An aspartate in a loop, flanked by methionine and leucine side chains, marks this site on a bacterial Roadblock/LAMTOR2 domain-containing protein. The binder is a helical miniprotein of 83 residues. All structures and binding effects here are computed rather than measured, and they may be mistaken.

Target sequence: MLGLEGKLRGILSRLNQAAPEIQASAVVSMDGLMLASALPPGTNDDDIAAIAATLLGLGDRTVQEFQHGRLQQVYVKGDRGYTIITNTGQDNVLVVVTDENVKLGIIFLHIKLAAKEITHTFLHLLDASDQSASPPTYPG

Starting binder, the first running best: SKLEEALKEVRKNKKDIFGDKESEAQDKAYRELGKKGKDLSEEDLLKVKEYVKERAHPALEKRVERIFNTLLLMARAKEEAAQ

In silico complex, binder last:
Amino acid sequence: MLGLEGKLRGILSRLNQAAPEIQASAVVSMDGLMLASALPPGTNDDDIAAIAATLLGLGDRTVQEFQHGRLQQVYVKGDRGYTIITNTGQDNVLVVVTDENVKLGIIFLHIKLAAKEITHTFLHLLDASDQSASPPTYPG
Amino acid sequence: SKLEEALKEVRKNKKDIFGDKESEAQDKAYRELGKKGKDLSEEDLLKVKEYVKERAHPALEKRVERIFNTLLLMARAKEEAAQ
Repeated sequence: MLGLEGKLRGILSRLNQAAPEIQASAVVSMDGLMLASALPPGTNDDDIAAIAATLLGLGDRTVQEFQHGRLQQVYVKGDRGYTIITNTGQDNVLVVVTDENVKLGIIFLHIKLAAKEITHTFLHLLDASDQSASPPTYPG
Repeated sequence: SKLEEALKEVRKNKKDIFGDKESEAQDKAYRELGKKGKDLSEEDLLKVKEYVKERAHPALEKRVERIFNTLLLMARAKEEAAQ
């Protein structure tokens, strides 16, 4: 009985539990539409979605300027934490916000696994909604 | 109706939604349209999509396709979950 938002929230909850340094996570479209979130109480969903969309726009321009292909990830390091935005396909991204204590190798592995689960959720729903043999369209 | 509310949102922000100038106001207008669109059926989403496609500057074609593809996926998933 879970729709897309509920399935994605389950993935985000498991991600947040795998690393206690994670402060927030969300799935956001390239246009700033929030599909799902796992945020602490009092967090403004609109601020996170708007920040992610702005960073993605600049990231897209960067990879195009240098002919690096399609944007895969944006990484922002501050003194007290990190924001990591990862392409999940279908013009959506996984946003993860952590404190400064996170071990980056471990968090990148958890992010990669969560992004794969998110990608599979999108592809499964696209296959179920499209009963023809047409292949899915990739963002780009 | 929810369709009328979504079309009112488009008309309220027509300068930003239809225009070719990239701005924070345009980004916000599309985010607000996305919020209204989350409550629409697939049928109504297609009507709003066509309304916007007919009026938006051609440079926005990819943006319009992108946001409505996401909304349509969400609407179809809701309908499947309700079965």

## Position 63

Does Arg63Asn compromise recognition of the target? Yes, predicted recognition suffers. Arg63, on the binder's fourth helix, forms a salt bridge with the target's loop aspartate, Asp31. Asparagine is shorter and neutral, so it cannot replace that pairing, and the candidate's placement becomes uncertain.

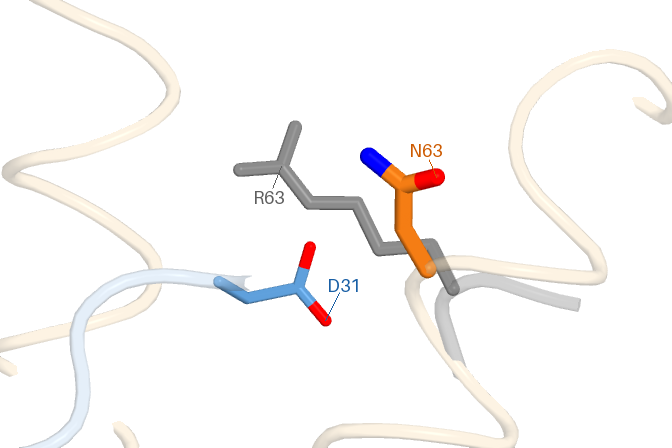
Arg63Asn near target Asp31, with the old side chain gray, the new one orange and target residues blue. Throughout, dashed lines are the polar contacts of just the one model drawn; a bond that most other predictions lack is treated as absent in the text.

## Positions 67 and 81

What do Ile67Glu and Ala81Glu together mean for binding? Predicted binding falls sharply, with no reliable pose. In the fourth helix, Ile67 rests against target Asp31, while Ala81 grazes the target's N-terminus. An acid beside Asp31 plausibly causes repulsion, though neither substitution is tested alone.

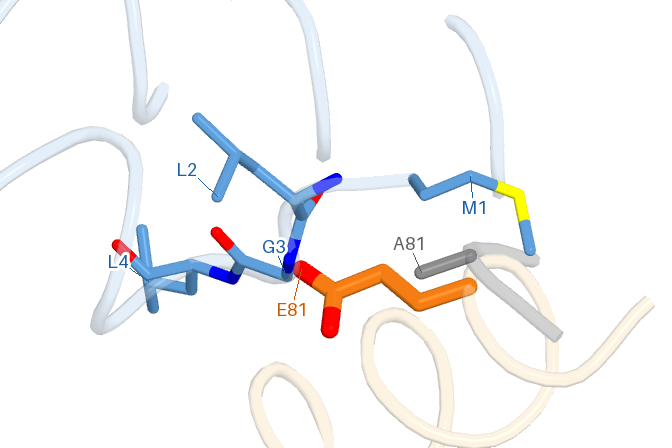
Ala81Glu laid onto the earlier design's pose, near target Met1, Leu2, Gly3 and Leu4.

## Position 76

With Arg76Tyr, is binding predicted to drop? No, it stays about level. Arg76, in the fourth helix, only brushes target Ser129. Tyrosine lies against Leu125, Ala128, Ser129 and Ser132 and hydrogen-bonds to the Ala128 backbone. Binder Leu73 meanwhile loses target Leu4, perhaps offsetting the gain. The substitution is not kept.

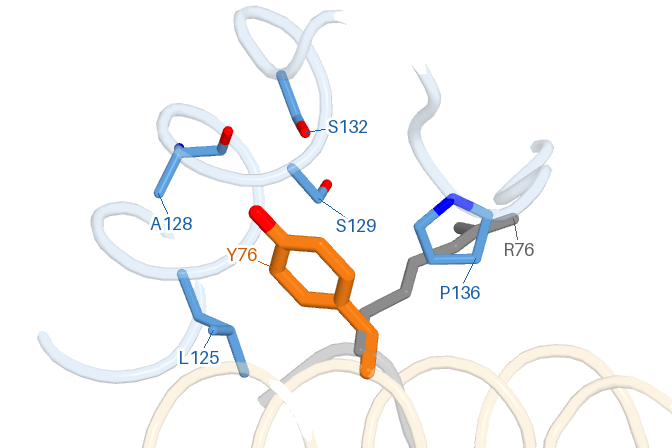
Arg76Tyr beside target Leu125, Ala128, Ser129 and Ser132.

## Position 31

Does Arg31Val compromise recognition? Yes, it is predicted to. The binder's Arg31 extends from the second helix to lie against target Gly32 and Ala50. Short, branched valine probably cannot span that gap, and no dependable arrangement emerges.

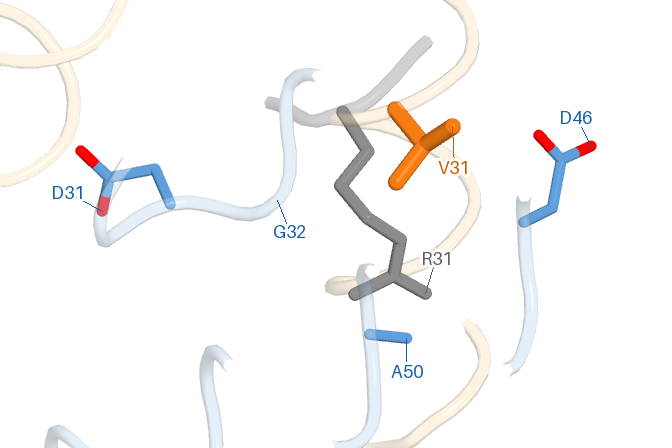
Arg31Val near target Asp31, Gly32, Asp46 and Ala50.

## Positions 31 and 80

How do Arg31Gln and Glu80Leu affect binding? Predicted binding is essentially unaltered. Glutamine gives up target Ala50 but stays against Gly32 and hydrogen-bonds to the backbones of Gly32 and Asp46. Late in the fourth helix, Leu80 settles on target Ala128, which glutamate only skims. Binder Thr70 and Leu73 lose target Leu35 and Leu4, respectively. Neither substitution is retained.

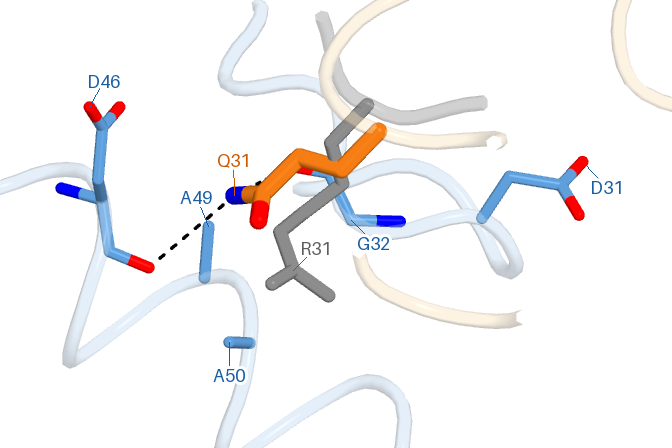
Arg31Gln near target Gly32, Asp46 and Ala50.

## Positions 71 and 81

Suppose Leu71Val and Ala81Asp are introduced: is binding predicted to drop? No, it holds roughly steady. The smaller valine, in the fourth helix, nearly loses leucine's contact with target Leu33. Asp81 presses against target Met1, Leu2 and Gly3, hydrogen-bonding to the Gly3 backbone, while binder Leu73 leaves Leu4. Gains and losses may cancel, and the starting design remains the running best.

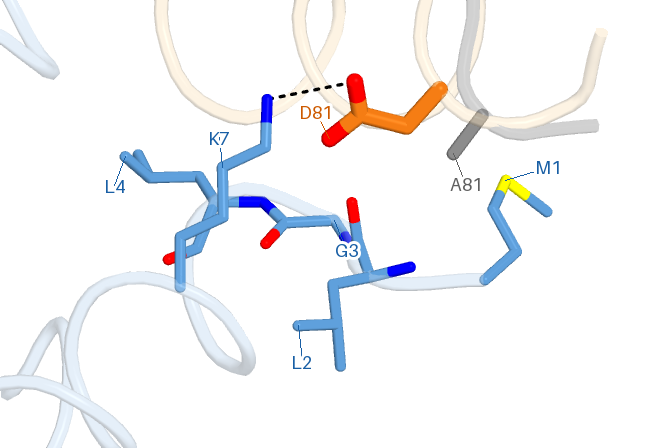
Ala81Asp beside target Met1, Leu2 and Gly3.

## Position 31 again

Does Arg31Glu compromise recognition? Yes, modelled recognition weakens and the pose is unresolved. Besides shortening the side chain that meets target Gly32 and Ala50, this reverses its charge near Asp31 and Asp46, which probably repel it.

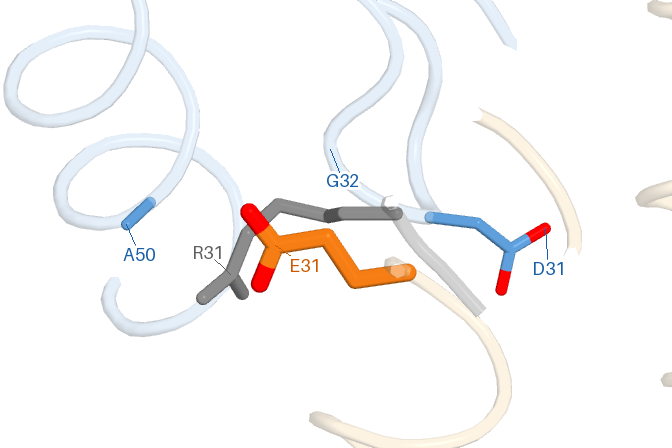
Arg31Glu near target Asp31, Gly32 and Ala50.

## Position 63 again

What is the consequence of Arg63Met? Predicted binding is greatly reduced, and the binder finds no settled position. Methionine keeps much of arginine's length but cannot form the salt bridge with target Asp31. Taken with asparagine, this suggests that the charge matters.

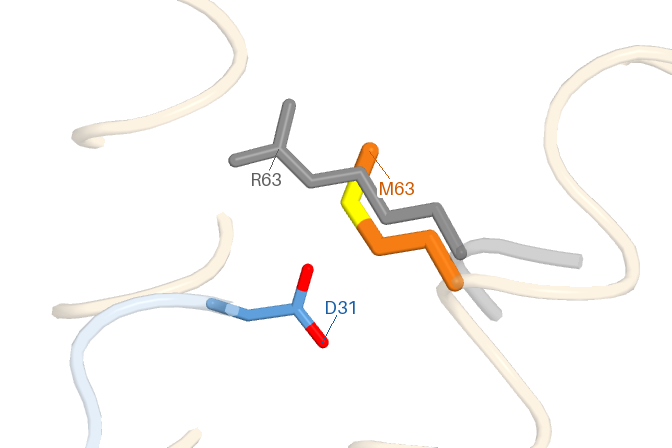
Arg63Met near target Asp31.

## Positions 35 and 67

With Lys35Pro and Ile67Ala, is binding predicted to drop? Yes, steeply, leaving no trustworthy pose. Proline removes the binder's salt bridge from Lys35 to target Asp46 and may distort the second helix. Alanine removes most of the side chain resting on target Asp31. Either could be responsible.

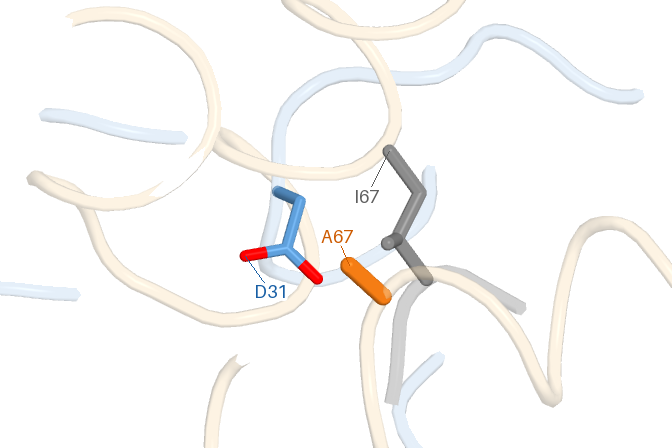
Ile67Ala laid onto the earlier design's pose, near target Asp31.

## Positions 62 and 66

Do Lys62Pro and Arg66Gln compromise recognition? Yes, predicted recognition declines, and the docking is uncertain. Lys62 has no stable target contact, but proline may disturb the fourth helix. Arg66 pairs with target Asp31 and leans on Asp91, and glutamine lacks its charge. The two effects cannot be separated.

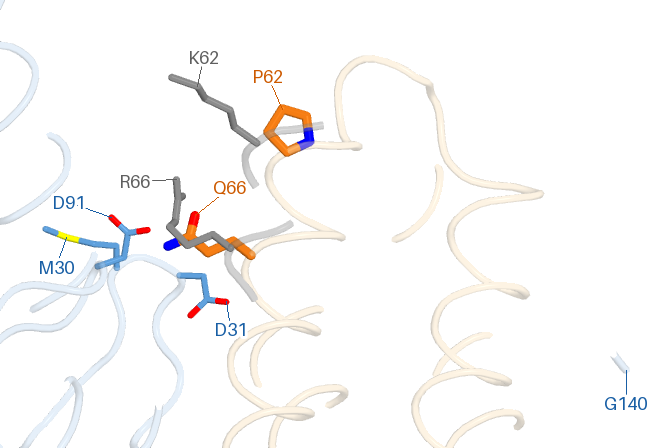
Arg66Gln and Lys62Pro, with target Met30, Asp31 and Asp91.

## Positions 67 and 74

What do Ile67Leu and Met74Leu do to binding? Predicted binding is enhanced, and this candidate becomes the running best. Both fourth-helix positions keep their target partners, Leu67 on Asp31 and Leu74 on Leu35. Binder Glu32 no longer sits close to the like-charged target Asp46, although Thr70 loses Leu35 and Leu73 loses Leu4. Reduced repulsion and leucine's preference for helices may help, but neither substitution earns the credit alone.

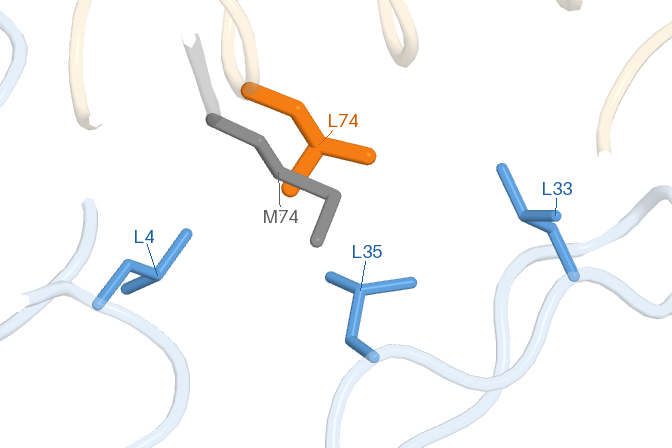
Met74Leu among target Leu4, Leu33 and Leu35.

## Position 76 again

If Arg76Ile is added, is binding predicted to drop? Yes, by a wide margin, with no convincing pose. Losing arginine's faint contact with target Ser129 hardly explains this. Since tyrosine was tolerated earlier, isoleucine's branching next to the helical backbone may be the difficulty.

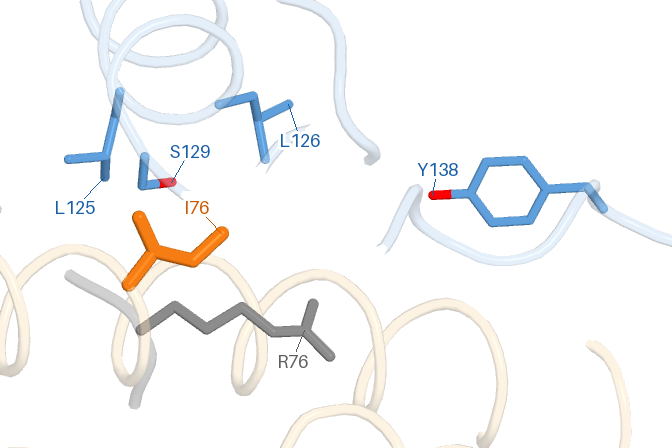
Arg76Ile near target Leu125, Leu126 and Ser129.

## Positions 65 and 76

Do Glu65Met and Arg76Gly compromise recognition? Yes, the prediction is poorer. Neither new fourth-helix residue holds a target contact. Binder Leu74 gains target Leu4, but Leu67 slips off Asp31. Glycine may loosen the helix, though methionine's share is unknown.

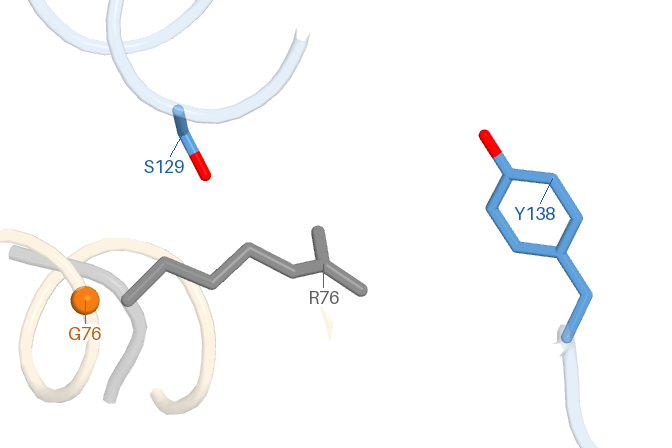
Arg76Gly near target Ser129 and Tyr138.

## Position 81

How does Ala81Gln affect binding? Predicted binding is much the same. Glutamine rests on target Gly3, which alanine only grazes. Extra contact at this edge seems to add little, and the substitution is left behind.

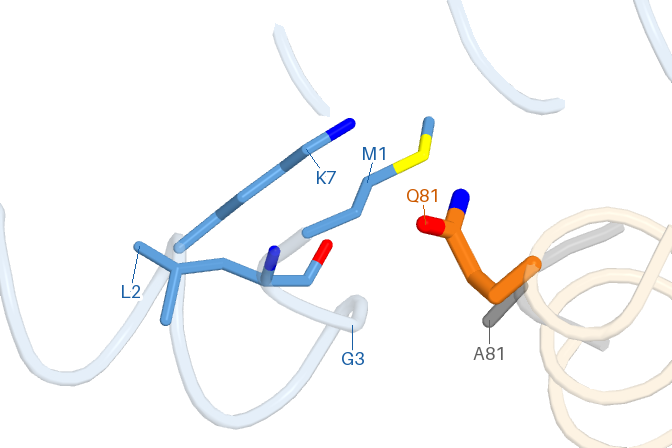
Ala81Gln beside target Met1, Leu2 and Gly3.

## Positions 53 and 65

Assuming Lys53Asn and Glu65Asp, is binding predicted to drop? No, it stays about level. These positions, in the third and fourth helices, make no lasting target contact before or after, which fits the outcome. The running best is unchanged.

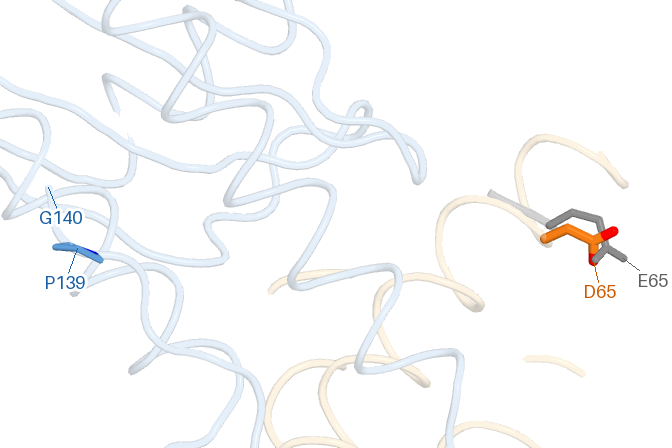
Glu65Asp with target Pro139 and Gly140.

## Positions 31 and 65

Do Arg31Gln and Glu65Ala compromise recognition? Yes, computed recognition is weaker. Glutamine trades arginine's packing on target Gly32 for a backbone hydrogen bond there, and position 65 stays out of contact. Losing positive charge may hurt, but Arg31Gln was tolerated in another combination on the starting design, so the cause is unclear.

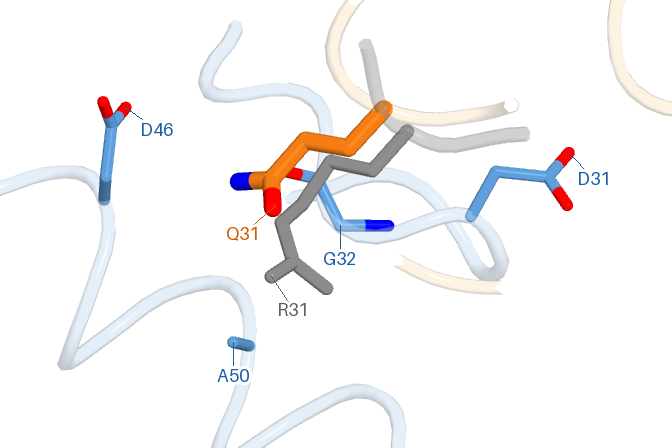
Arg31Gln near target Asp31, Gly32, Asp46 and Ala50.

## Position 38

What does Lys38Met mean for binding? Predicted binding is greatly enhanced, making this candidate the running best. Lys38, in the second helix, lies on target Leu33 and hydrogen-bonds to the Met34 backbone. Methionine gives up that bond but keeps Leu33, and binder Arg31 gains a salt bridge with target Asp46. An uncharged, oily side chain probably suits the leucine surface better, and the new bridge may add to the benefit.

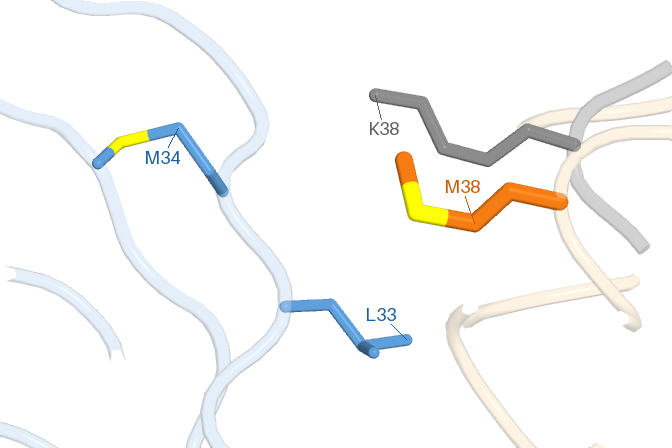
Lys38Met beside target Leu33 and Met34.

## Positions 24 and 80

With Glu24Arg and Glu80Ala, is binding predicted to drop? Yes, it is. Glu24, in the second helix, and Glu80 make only glancing contact with target Thr54 and Ala128, respectively, and both contacts vanish. Such small losses do not readily explain the decline. Neither substitution is kept.

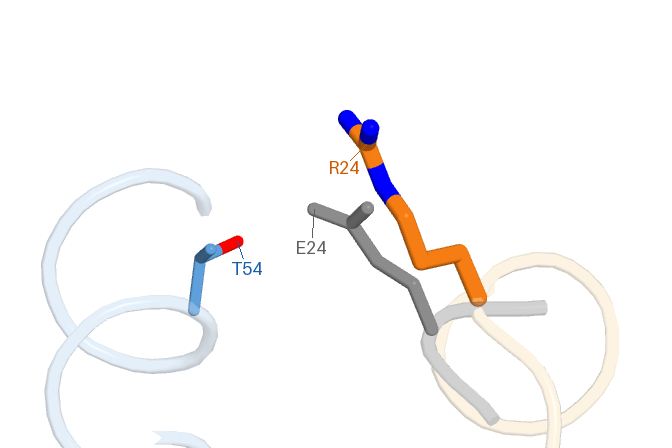
Glu24Arg near target Thr54.

## What the target favors

The best design overall carries Lys38Met, Ile67Leu and Met74Leu. Its predicted binding is far better than the starting design's, and its interface is modelled with confidence.

Final sequence: SKLEEALKEVRKNKKDIFGDKESEAQDKAYRELGKKGMDLSEEDLLKVKEYVKERAHPALEKRVERLFNTLLLLARAKEEAAQ

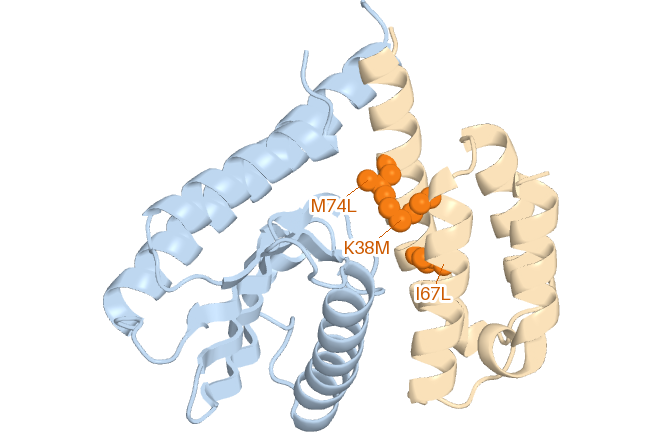
The final complex, with the target pale blue, the binder pale orange and side chains that differ from the start as orange spheres.

The predictions favor positive charge facing the target's aspartates. Binder Arg63 and Arg66 pair with Asp31, Arg66 also reaches Asp60, and Arg31 and Lys35 pair with Asp46. Single substitutions support arginine most directly at binder positions 63 and 31. In the opposite polarity, binder Asp27 pairs with target Arg61.

Beside these charges, the predictions favor nonpolar side chains. Binder Met38 and Leu71 cover target Leu33, Leu74 meets Leu35, and Leu67 rests on Asp31. Binder Leu73 lies on Leu125 and Leu126, and Ala77 on Leu4 and Leu125. Added contacts from positions 76, 80 and 81 bring no clear predicted gain.

The models argue against neutral residues at binder position 63, valine or glutamate at 31, and isoleucine at 76. On the weaker evidence of paired substitutions, they also disfavor glutamate or alanine at 67, and proline or glycine within the contacting helices.